Biochemist: The target is a ferredoxin subunit from Actinomycetes.

Target sequence: MRTKIADIADLDAADGKMRVRFDQYDILITRIDGAVHAIDNRCSHAGIPLHKGRVRKCVVTCPSHLAKFDVRDGSIVRGPVEGHPDNVEPQEVFPVDLEDGAIYADLPEKVSSRWT

Starting minibinder: QLEYLYKKGFILLYYDDDDGIYVFEKDIGNIKVYLELEDDGDTVDIFYVFKRYYDDGDLYDFELLDSSTIYIEISEIENTVDDILKKVKEKLQ

Predicted starting complex, target first:
């Protein structure tokens, strides 16, 4: 389902990192070198909001156990430094498109996160 | 440099020599402090996290108290670590 999730102007005003939360969705939106990406904001390892972590280049570091994910495809860059390493999974990615200064995401009816 | 972290009671959890990344931890009361340092020669990025955990010690049942990234010159590490530890003490109750 194609859904407007934010305005580009608001994302840029937030220095390219913002959280949007509505219905069943909790989304981290980033803009890095002009590219916009949207991933589930809930860290797969422990459910902690990723927007409270560090985003550098295209890598977000979860503040809970410091797992790292690529914001472009959700892939695991580094597993957690503590806890159960087998509990970490790639972050769900929501494909985005830009139209008339707005950001739209293709949102599934059910998100894959177990931390809802 | 990093020797000061050991003097302050931090334990090294993770080290990646290729990327110059170090993760230290320290427990202060019921607060666990993570410091992730990325060494870039003369400068260091410090990402710090304060987590309060409950009496059962469950690593997955905690409250995130603070997280932030600081970009400093390597000569400022000792003062910055002292400032971070002071912030932790302000969170103790």
């Amino acid at each position: 389902m194609r859904t407007k999730i934010a305005d580009i102007a608001d994302l840029d005003a937030a220095d390219g990192k913002m959280r949007v939360r509505f219905d069943q969705y909790d989304i981290l939106i980033t803009r890095i070198d002009g590219a916009v990406h949207a991933i589930d904001n809930r860290c797969s390892h422990a459910g902690i909001p990723l927007h409270k972590g560090r985003v550098r280049k295209c890598v977000v570091t979860c503040p809970s156990h410091l797992a790292k994910f690529d914001v472009r495809d959700g892939s695991i860059v580094r597993g957690p430094v503590e806890g159960h390493p087998d509990n970490v999974e790639p972050q769900e990615v929501f494909p985005v498109d830009l139209e008339d200064g707005a950001i739209y995401a293709d949102l599934p009816e059910k998100v894959s996160s177990r931390w809802t | 440099q990093l020797e000061y972290l050991y003097k302050k009671g931090f334990i090294l959890l993770y080290y990646d020599d290729d990327d110059g990344i170090y993760v230290f931890e320290k427990d202060i009361g019921n607060i666990k402090v993570y410091l992730e340092l990325e060494d870039d020669g003369d400068t260091v990025d410090i990402f710090y996290v304060f987590k309060r955990y409950y009496d059962d010690g469950d690593l997955y049942d905690f409250e995130l108290l603070d997280s932030s990234t600081i970009y400093i010159e390597i000569s400022e590490i000792e003062n910055t670590v002292d400032d971070i530890l002071k912030k932790v003490k302000e969170k103790l109750q």

Structural biologist: All the structures and binding effects here come from computation, not measurement.

Biochemist: The binder's Lys32, on strand 3, only grazes the target's Glu82. Which way does affinity move with p.Lys32Phe?

Structural biologist: Downward, by prediction, so the baseline stays. Phe32 finds no steady partner, while the binder's Leu59 loses its backbone hydrogen bond to the target's His65 and Tyr60 leaves the target's Gly83. A positive charge probably suits the neighborhood of Glu82 better than a ring.

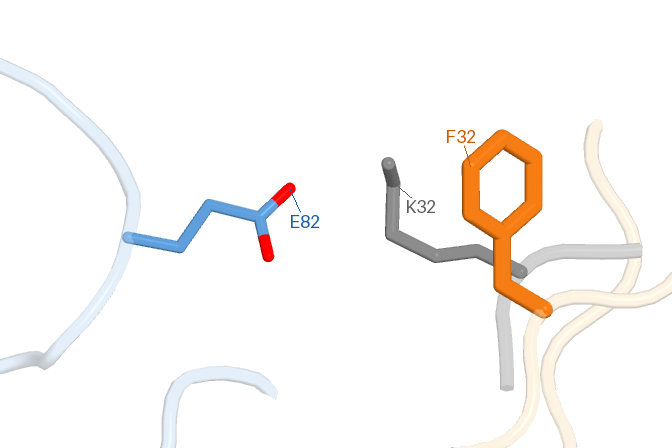
p.Lys32Phe near Glu82, with the old side chain gray, the new one orange and the target's residues blue. The close-ups each come from a single predicted structure, whose polar contacts are dashed; the text follows the consensus of the predictions, so the two can differ.

Biochemist: On binder strand 4, Lys51 rests against the target's Ser64 and hydrogen-bonds to its backbone. How do you rate p.Lys51His?

Structural biologist: Beneficial, in the prediction, and it becomes the baseline. His51 keeps those contacts and adds a hydrogen bond to the backbone of the target's Pro63. A compact polar ring may fit this loop better than a flexible lysine.

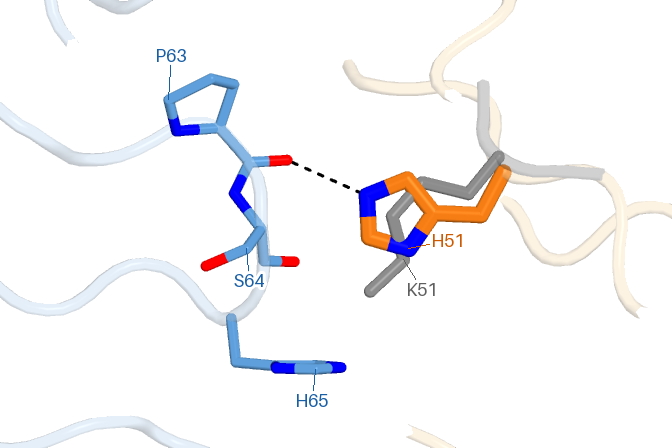
p.Lys51His beside the target's Pro63, Ser64 and His65.

Biochemist: Back to Lys32, at the fringe of the target's Glu82. What does p.Lys32Tyr do to engagement?

Structural biologist: Much weaker engagement is predicted, and the baseline stands. The mutant has no reliable placement on the target. Again a bulky ring replaces the positive charge, though the contacts don't explain why tyrosine fares so badly.

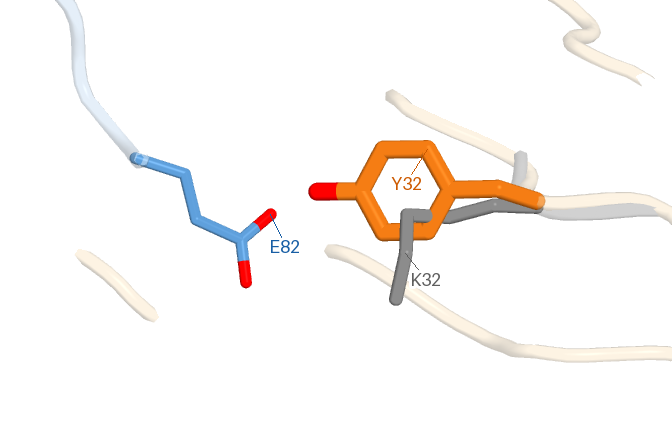
p.Lys32Tyr overlaid on the baseline's pose, near the target's Glu82.

Biochemist: Binder Glu25, on strand 2, sits near the like-charged target Glu82, which Lys32 grazes. Binder Glu36, on strand 3, lies against the target's Leu66 and forms salt bridges with Lys68 and Arg78. Briefly: p.Glu25Pro + p.Lys32Asn + p.Glu36Val and binding?

Structural biologist: Predicted binding is severely impaired, with no convincing pose, so these are dropped. Proline can disrupt a strand, asparagine lacks lysine's charge, and valine cannot form salt bridges. Any of them could be responsible.

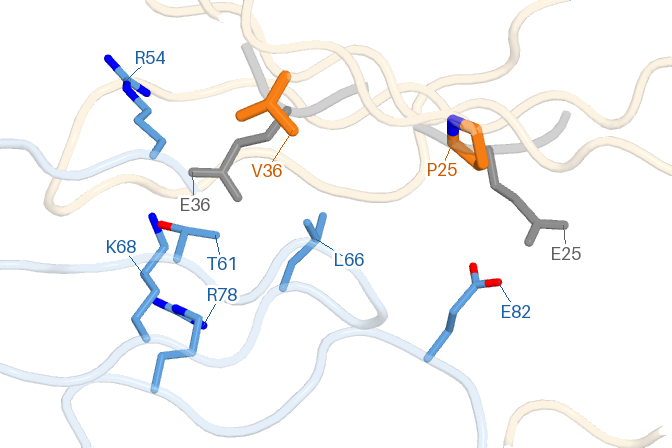
p.Glu36Val and p.Glu25Pro, with target residues including Leu66, Lys68, Arg78 and Glu82.

Biochemist: Glu36 still has those partners, and Thr69, on binder strand 5, touches the target's Arg54. Does p.Glu36Asp + p.Thr69Ser weaken or strengthen the grip?

Structural biologist: It strengthens the predicted grip, and both mutations join the baseline. Asp36 gives up Leu66 but keeps its salt bridges, and now engages Arg54 through packing, a salt bridge and a backbone hydrogen bond. Ser69 still touches Arg54, and the binder's Glu38 gains a salt bridge to the target's Lys68. The shorter acid may nest better in this basic patch, but its effect isn't separated from the serine's.

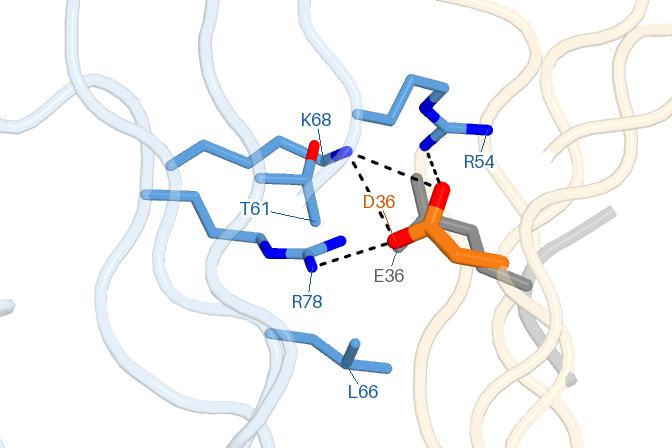
p.Glu36Asp among the target's Arg54, Thr61, Leu66, Lys68 and Arg78.

Biochemist: Binder Asn30, in a loop, has no steady target contact. Asp45, on strand 4, forms salt bridges with the target's Arg54 and Arg56. Could p.Asn30Asp + p.Asp45Asn cost some grip?

Structural biologist: No, the modelled grip stays about the same, as does the baseline. Asp30 finds no partner. Asn45 trades the salt bridges for a hydrogen bond to Arg54 and still rests on Arg56, which the binder's Tyr71 now touches and hydrogen-bonds. Those contacts may offset the lost charge.

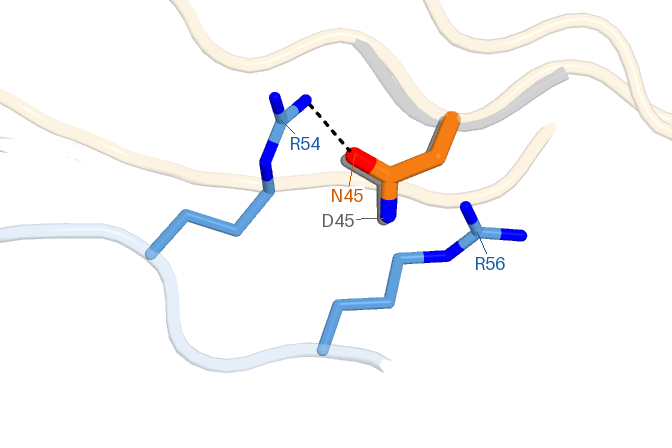
p.Asp45Asn beside the target's Arg54 and Arg56.

Biochemist: Asp83, on binder helix 2, makes no lasting contact with the target. Where does affinity go with p.Asp83Glu?

Structural biologist: Essentially nowhere, by prediction, and the baseline stays. Glu83 keeps the charge and remains away from the target, which probably explains it. The binder's Tyr34 picks up contact with the target's His65, to no evident benefit.

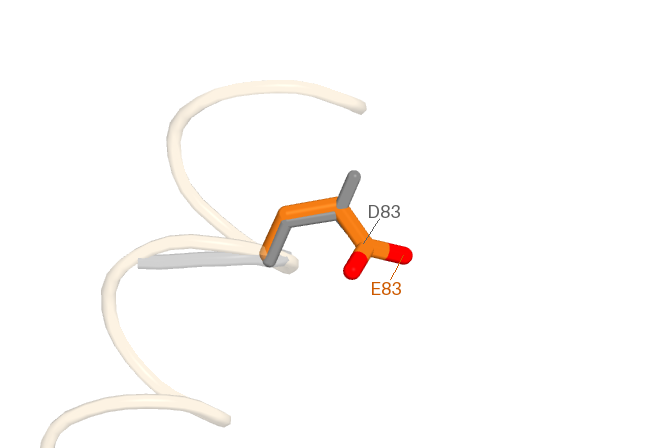
p.Asp83Glu, with no target residue close enough to draw.

Biochemist: Phe47, on binder strand 4, nestles against the target's Gly53, Arg54, Thr61, Pro63 and Leu66. Tyr71, on strand 5, just brushes the target's Arg56. Your rating of p.Phe47Tyr + p.Tyr71Trp?

Structural biologist: Very harmful, as computed, so neither is kept. Tyr47 gains a hydrogen bond to the backbone of the target's Lys52 but loses Pro63, and Trp71 has no steady contact. The hydroxyl may displace the ring from a snug site, although the tryptophan could also be responsible.

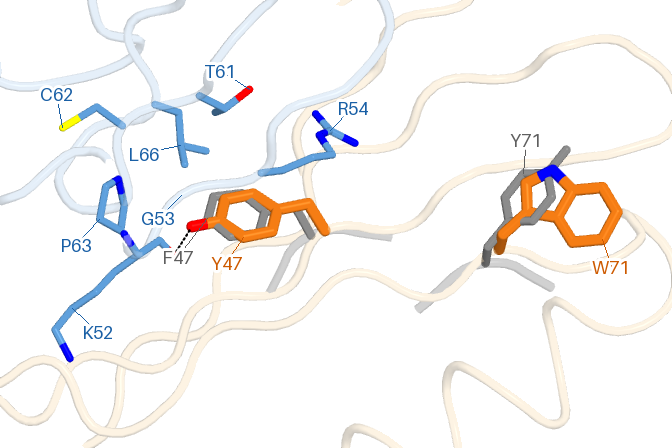
p.Phe47Tyr and p.Tyr71Trp, with target residues including Lys52, Gly53, Arg54, Thr61, Pro63 and Leu66.

Biochemist: Ser67, on binder strand 5, hydrogen-bonds to the backbone of the target's Lys52. What follows for engagement from p.Ser67Ala?

Structural biologist: No real change is predicted, and serine stays in the baseline. Ala67 loses the bond and only skims the target's Lys52 and Pro63. That bond seems to contribute little, perhaps because water can replace it.

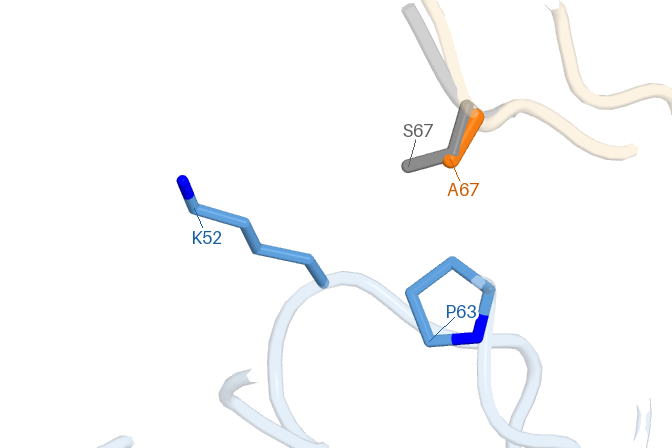
p.Ser67Ala near the target's Lys52 and Pro63.

Biochemist: Val23, on binder strand 2, lies against the target's Leu66 and Val81. On strand 3, Lys32 grazes the target's Glu82 and Leu37 has no steady partner. In brief: p.Val23Thr + p.Lys32Arg + p.Leu37Phe and binding?

Structural biologist: Predicted binding improves, and all three enter the baseline. Thr23 loses Leu66, keeps Val81 and hydrogen-bonds to the target's Arg78. Arg32 forms a salt bridge with Glu82, while Phe37 hardly reaches the target's Arg54. Threonine adds a hydroxyl to valine's shape and arginine reaches farther than lysine. Both plausibly help, but no mutation can be credited alone.

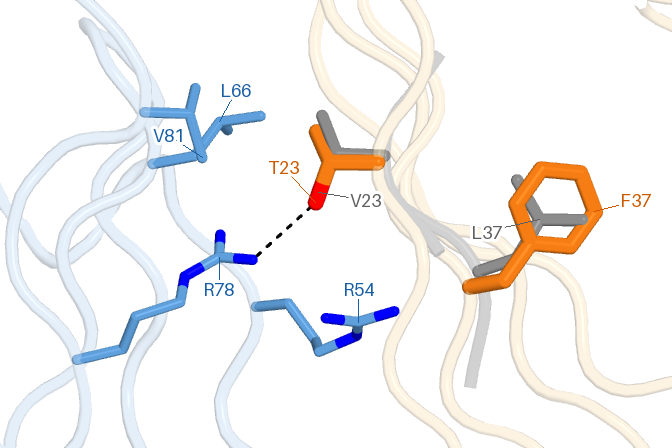
p.Val23Thr and p.Leu37Phe, with the target's Arg54, Leu66, Arg78 and Val81.

Biochemist: Tyr34, on binder strand 3, leans on the target's Leu66 and Glu82 and hydrogen-bonds to the latter. Is the grip weaker or stronger with p.Tyr34Thr?

Structural biologist: Far weaker, by prediction, so the baseline keeps tyrosine. Thr34 touches only Leu66. The binder's His51 also loses its hydrogen bond to the target's Ser64, and Tyr60 lets go of the target's His45. Threonine is apparently too short to span Leu66 and Glu82, and the ring may also steady neighboring contacts.

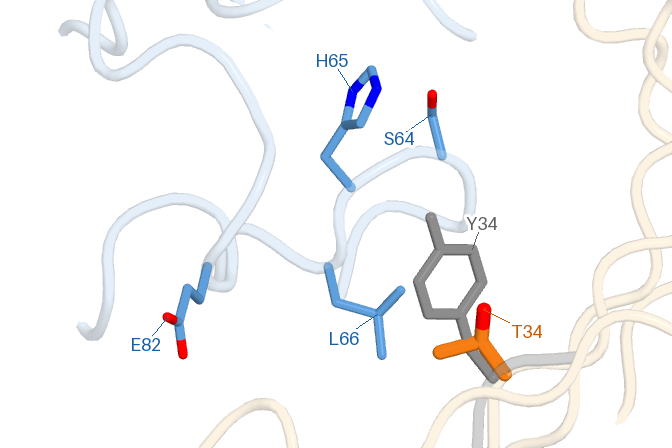
p.Tyr34Thr with the target's Ser64, His65, Leu66 and Glu82.

Biochemist: In this baseline, Ser67 still bonds to the target's Lys52 backbone. Could p.Ser67Ala cost any grip now?

Structural biologist: No, the predicted grip holds, and the baseline is unchanged. Ala67 again merely skims Lys52 and Pro63. The binder's Ser69 regains contact with the target's Arg54, while Asp45 loses a backbone hydrogen bond to it. The hydroxyl at 67 looks dispensable in both backgrounds.

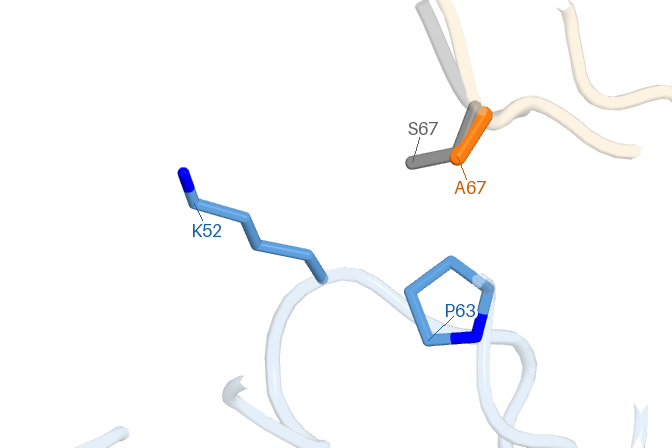
p.Ser67Ala beside the target's Lys52 and Pro63.

Biochemist: Binder Leu13, on strand 1, touches the target's Val81 and Glu82, and Arg32 pairs with Glu82. Binder Leu64, on strand 5, rests on the target's Lys52 and Pro63. Which way does affinity move with p.Leu13Phe + p.Arg32Ile + p.Leu64Met?

Structural biologist: Steeply downward, in the prediction, and none is kept. Phe13 retains its partners, Met64 swaps Lys52 for the target's Ile48, and Ile32 loses the salt bridge. The binder's Tyr34 also leaves Glu82, and Tyr14 leaves Val81. Losing the charge at 32 fits the earlier pattern, but the other mutations may contribute.

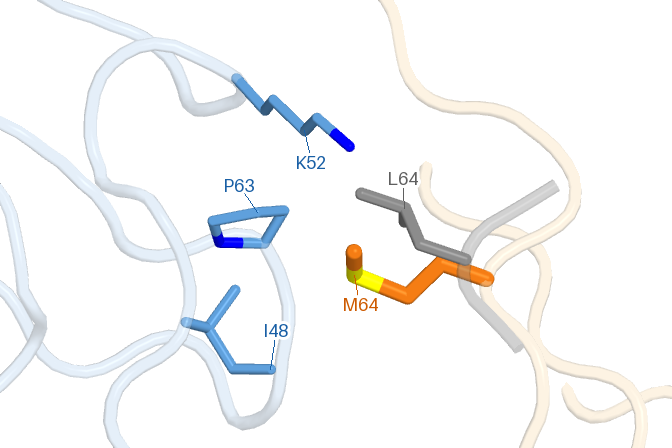
p.Leu64Met with the target's Ile48, Lys52 and Pro63.

Biochemist: Asp40, in a binder loop, forms salt bridges with the target's Arg56 and Lys57. Phe47 sits between the target's Gly53 and Leu66, and Ser67 bonds to the Lys52 backbone. How would you rate p.Asp40Tyr + p.Phe47Gln + p.Ser67Glu?

Structural biologist: Severely harmful, by prediction, so the baseline stands. No dependable pose emerges. Losing an acid beside basic residues and replacing a well-packed ring with a polar amide are both plausible causes, and the glutamate can't be excluded.

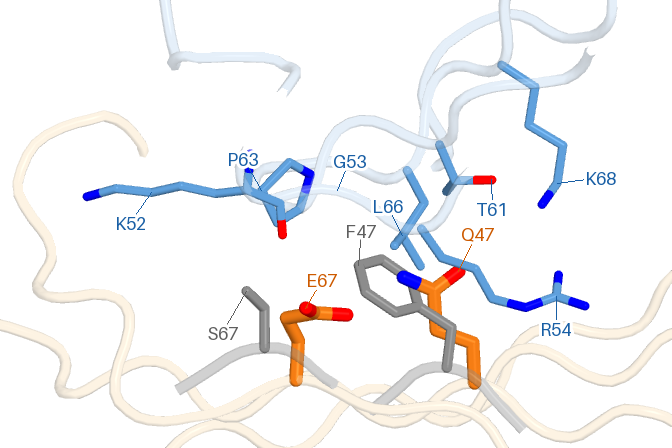
p.Phe47Gln and p.Ser67Glu, with target residues including Lys52, Gly53, Arg54, Pro63 and Leu66.

Biochemist: Neither Tyr4, on binder helix 1, nor Glu25 has a steady target contact in this baseline. What does p.Tyr4Lys + p.Glu25Lys mean for engagement?

Structural biologist: About the same engagement is predicted, so neither is adopted. Lys4 has no partner. Lys25 forms a salt bridge with the target's Glu82, but the binder's Tyr14 loses the target's Val81. The changes may cancel, or another positive charge may add little with Arg32 already there.

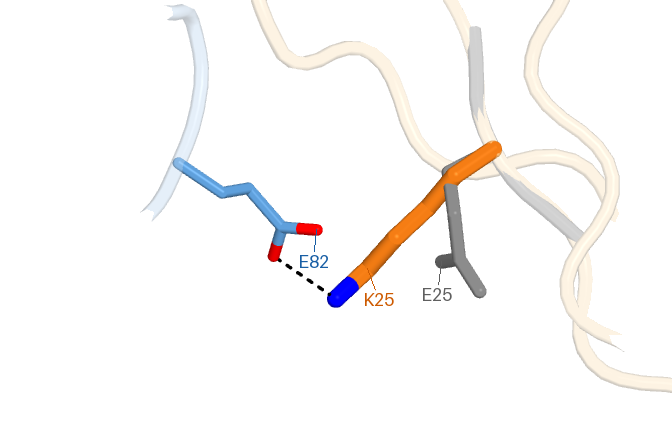
p.Glu25Lys beside the target's Glu82.

Biochemist: Ile74, on binder helix 2, has no regular contact with the target. Briefly: p.Ile74Val and binding?

Structural biologist: No appreciable predicted effect, and the baseline stays. Val74 is also clear of the target, and the helix presumably tolerates the slightly smaller side chain.

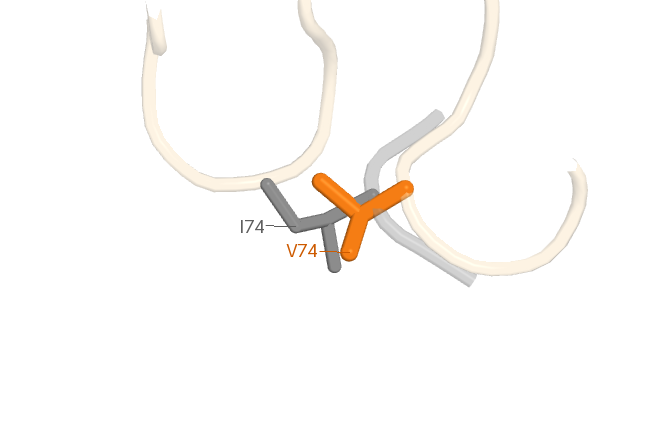
p.Ile74Val, with no target residue near enough to show.

Biochemist: Which design comes out best overall?

Structural biologist: The one carrying p.Val23Thr + p.Lys32Arg + p.Glu36Asp + p.Leu37Phe + p.Lys51His + p.Thr69Ser. It is predicted to bind far better than the starting design, with a confidently modelled interface.

Final sequence: QLEYLYKKGFILLYYDDDDGIYTFEKDIGNIRVYLDFEDDGDTVDIFYVFHRYYDDGDLYDFELLDSSSIYIEISEIENTVDDILKKVKEKLQ

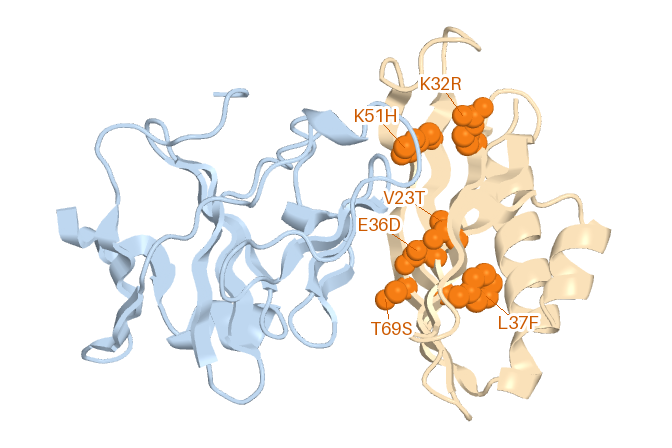
The final complex, with the target pale blue, the binder pale orange and side chains that differ from the start as orange spheres.

Biochemist: So what does this target want from a binder?

Structural biologist: The predictions favor a binder sheet with acids on one side of the site and a base on the other. Binder Asp36, Glu38, Asp40 and Asp45 face the target's basic patch of Arg54, Arg56, Lys57, Lys68 and Arg78, although asparagine seems tolerated at 45. Binder Thr23 offers Arg78 a hydroxyl. Opposite the target's Glu82, they favor a positive charge at binder position 32, arginine in the best design, and tyrosine at 34.

Between these, they favor binder Phe47 against the target's Gly53, Pro63 and Leu66, and His51 bonding to the Pro63 and Ser64 backbone. The binder's Tyr60 also packs around the target's His45 and His65, but is never varied.

They argue against aromatics at binder position 32 and against shrinking Tyr34. Replacing Phe47 or removing the acid at 36 or 40 also looks risky, though that evidence comes from combined mutants. Conservative changes at 67, 74 and 83 are predicted to make little difference.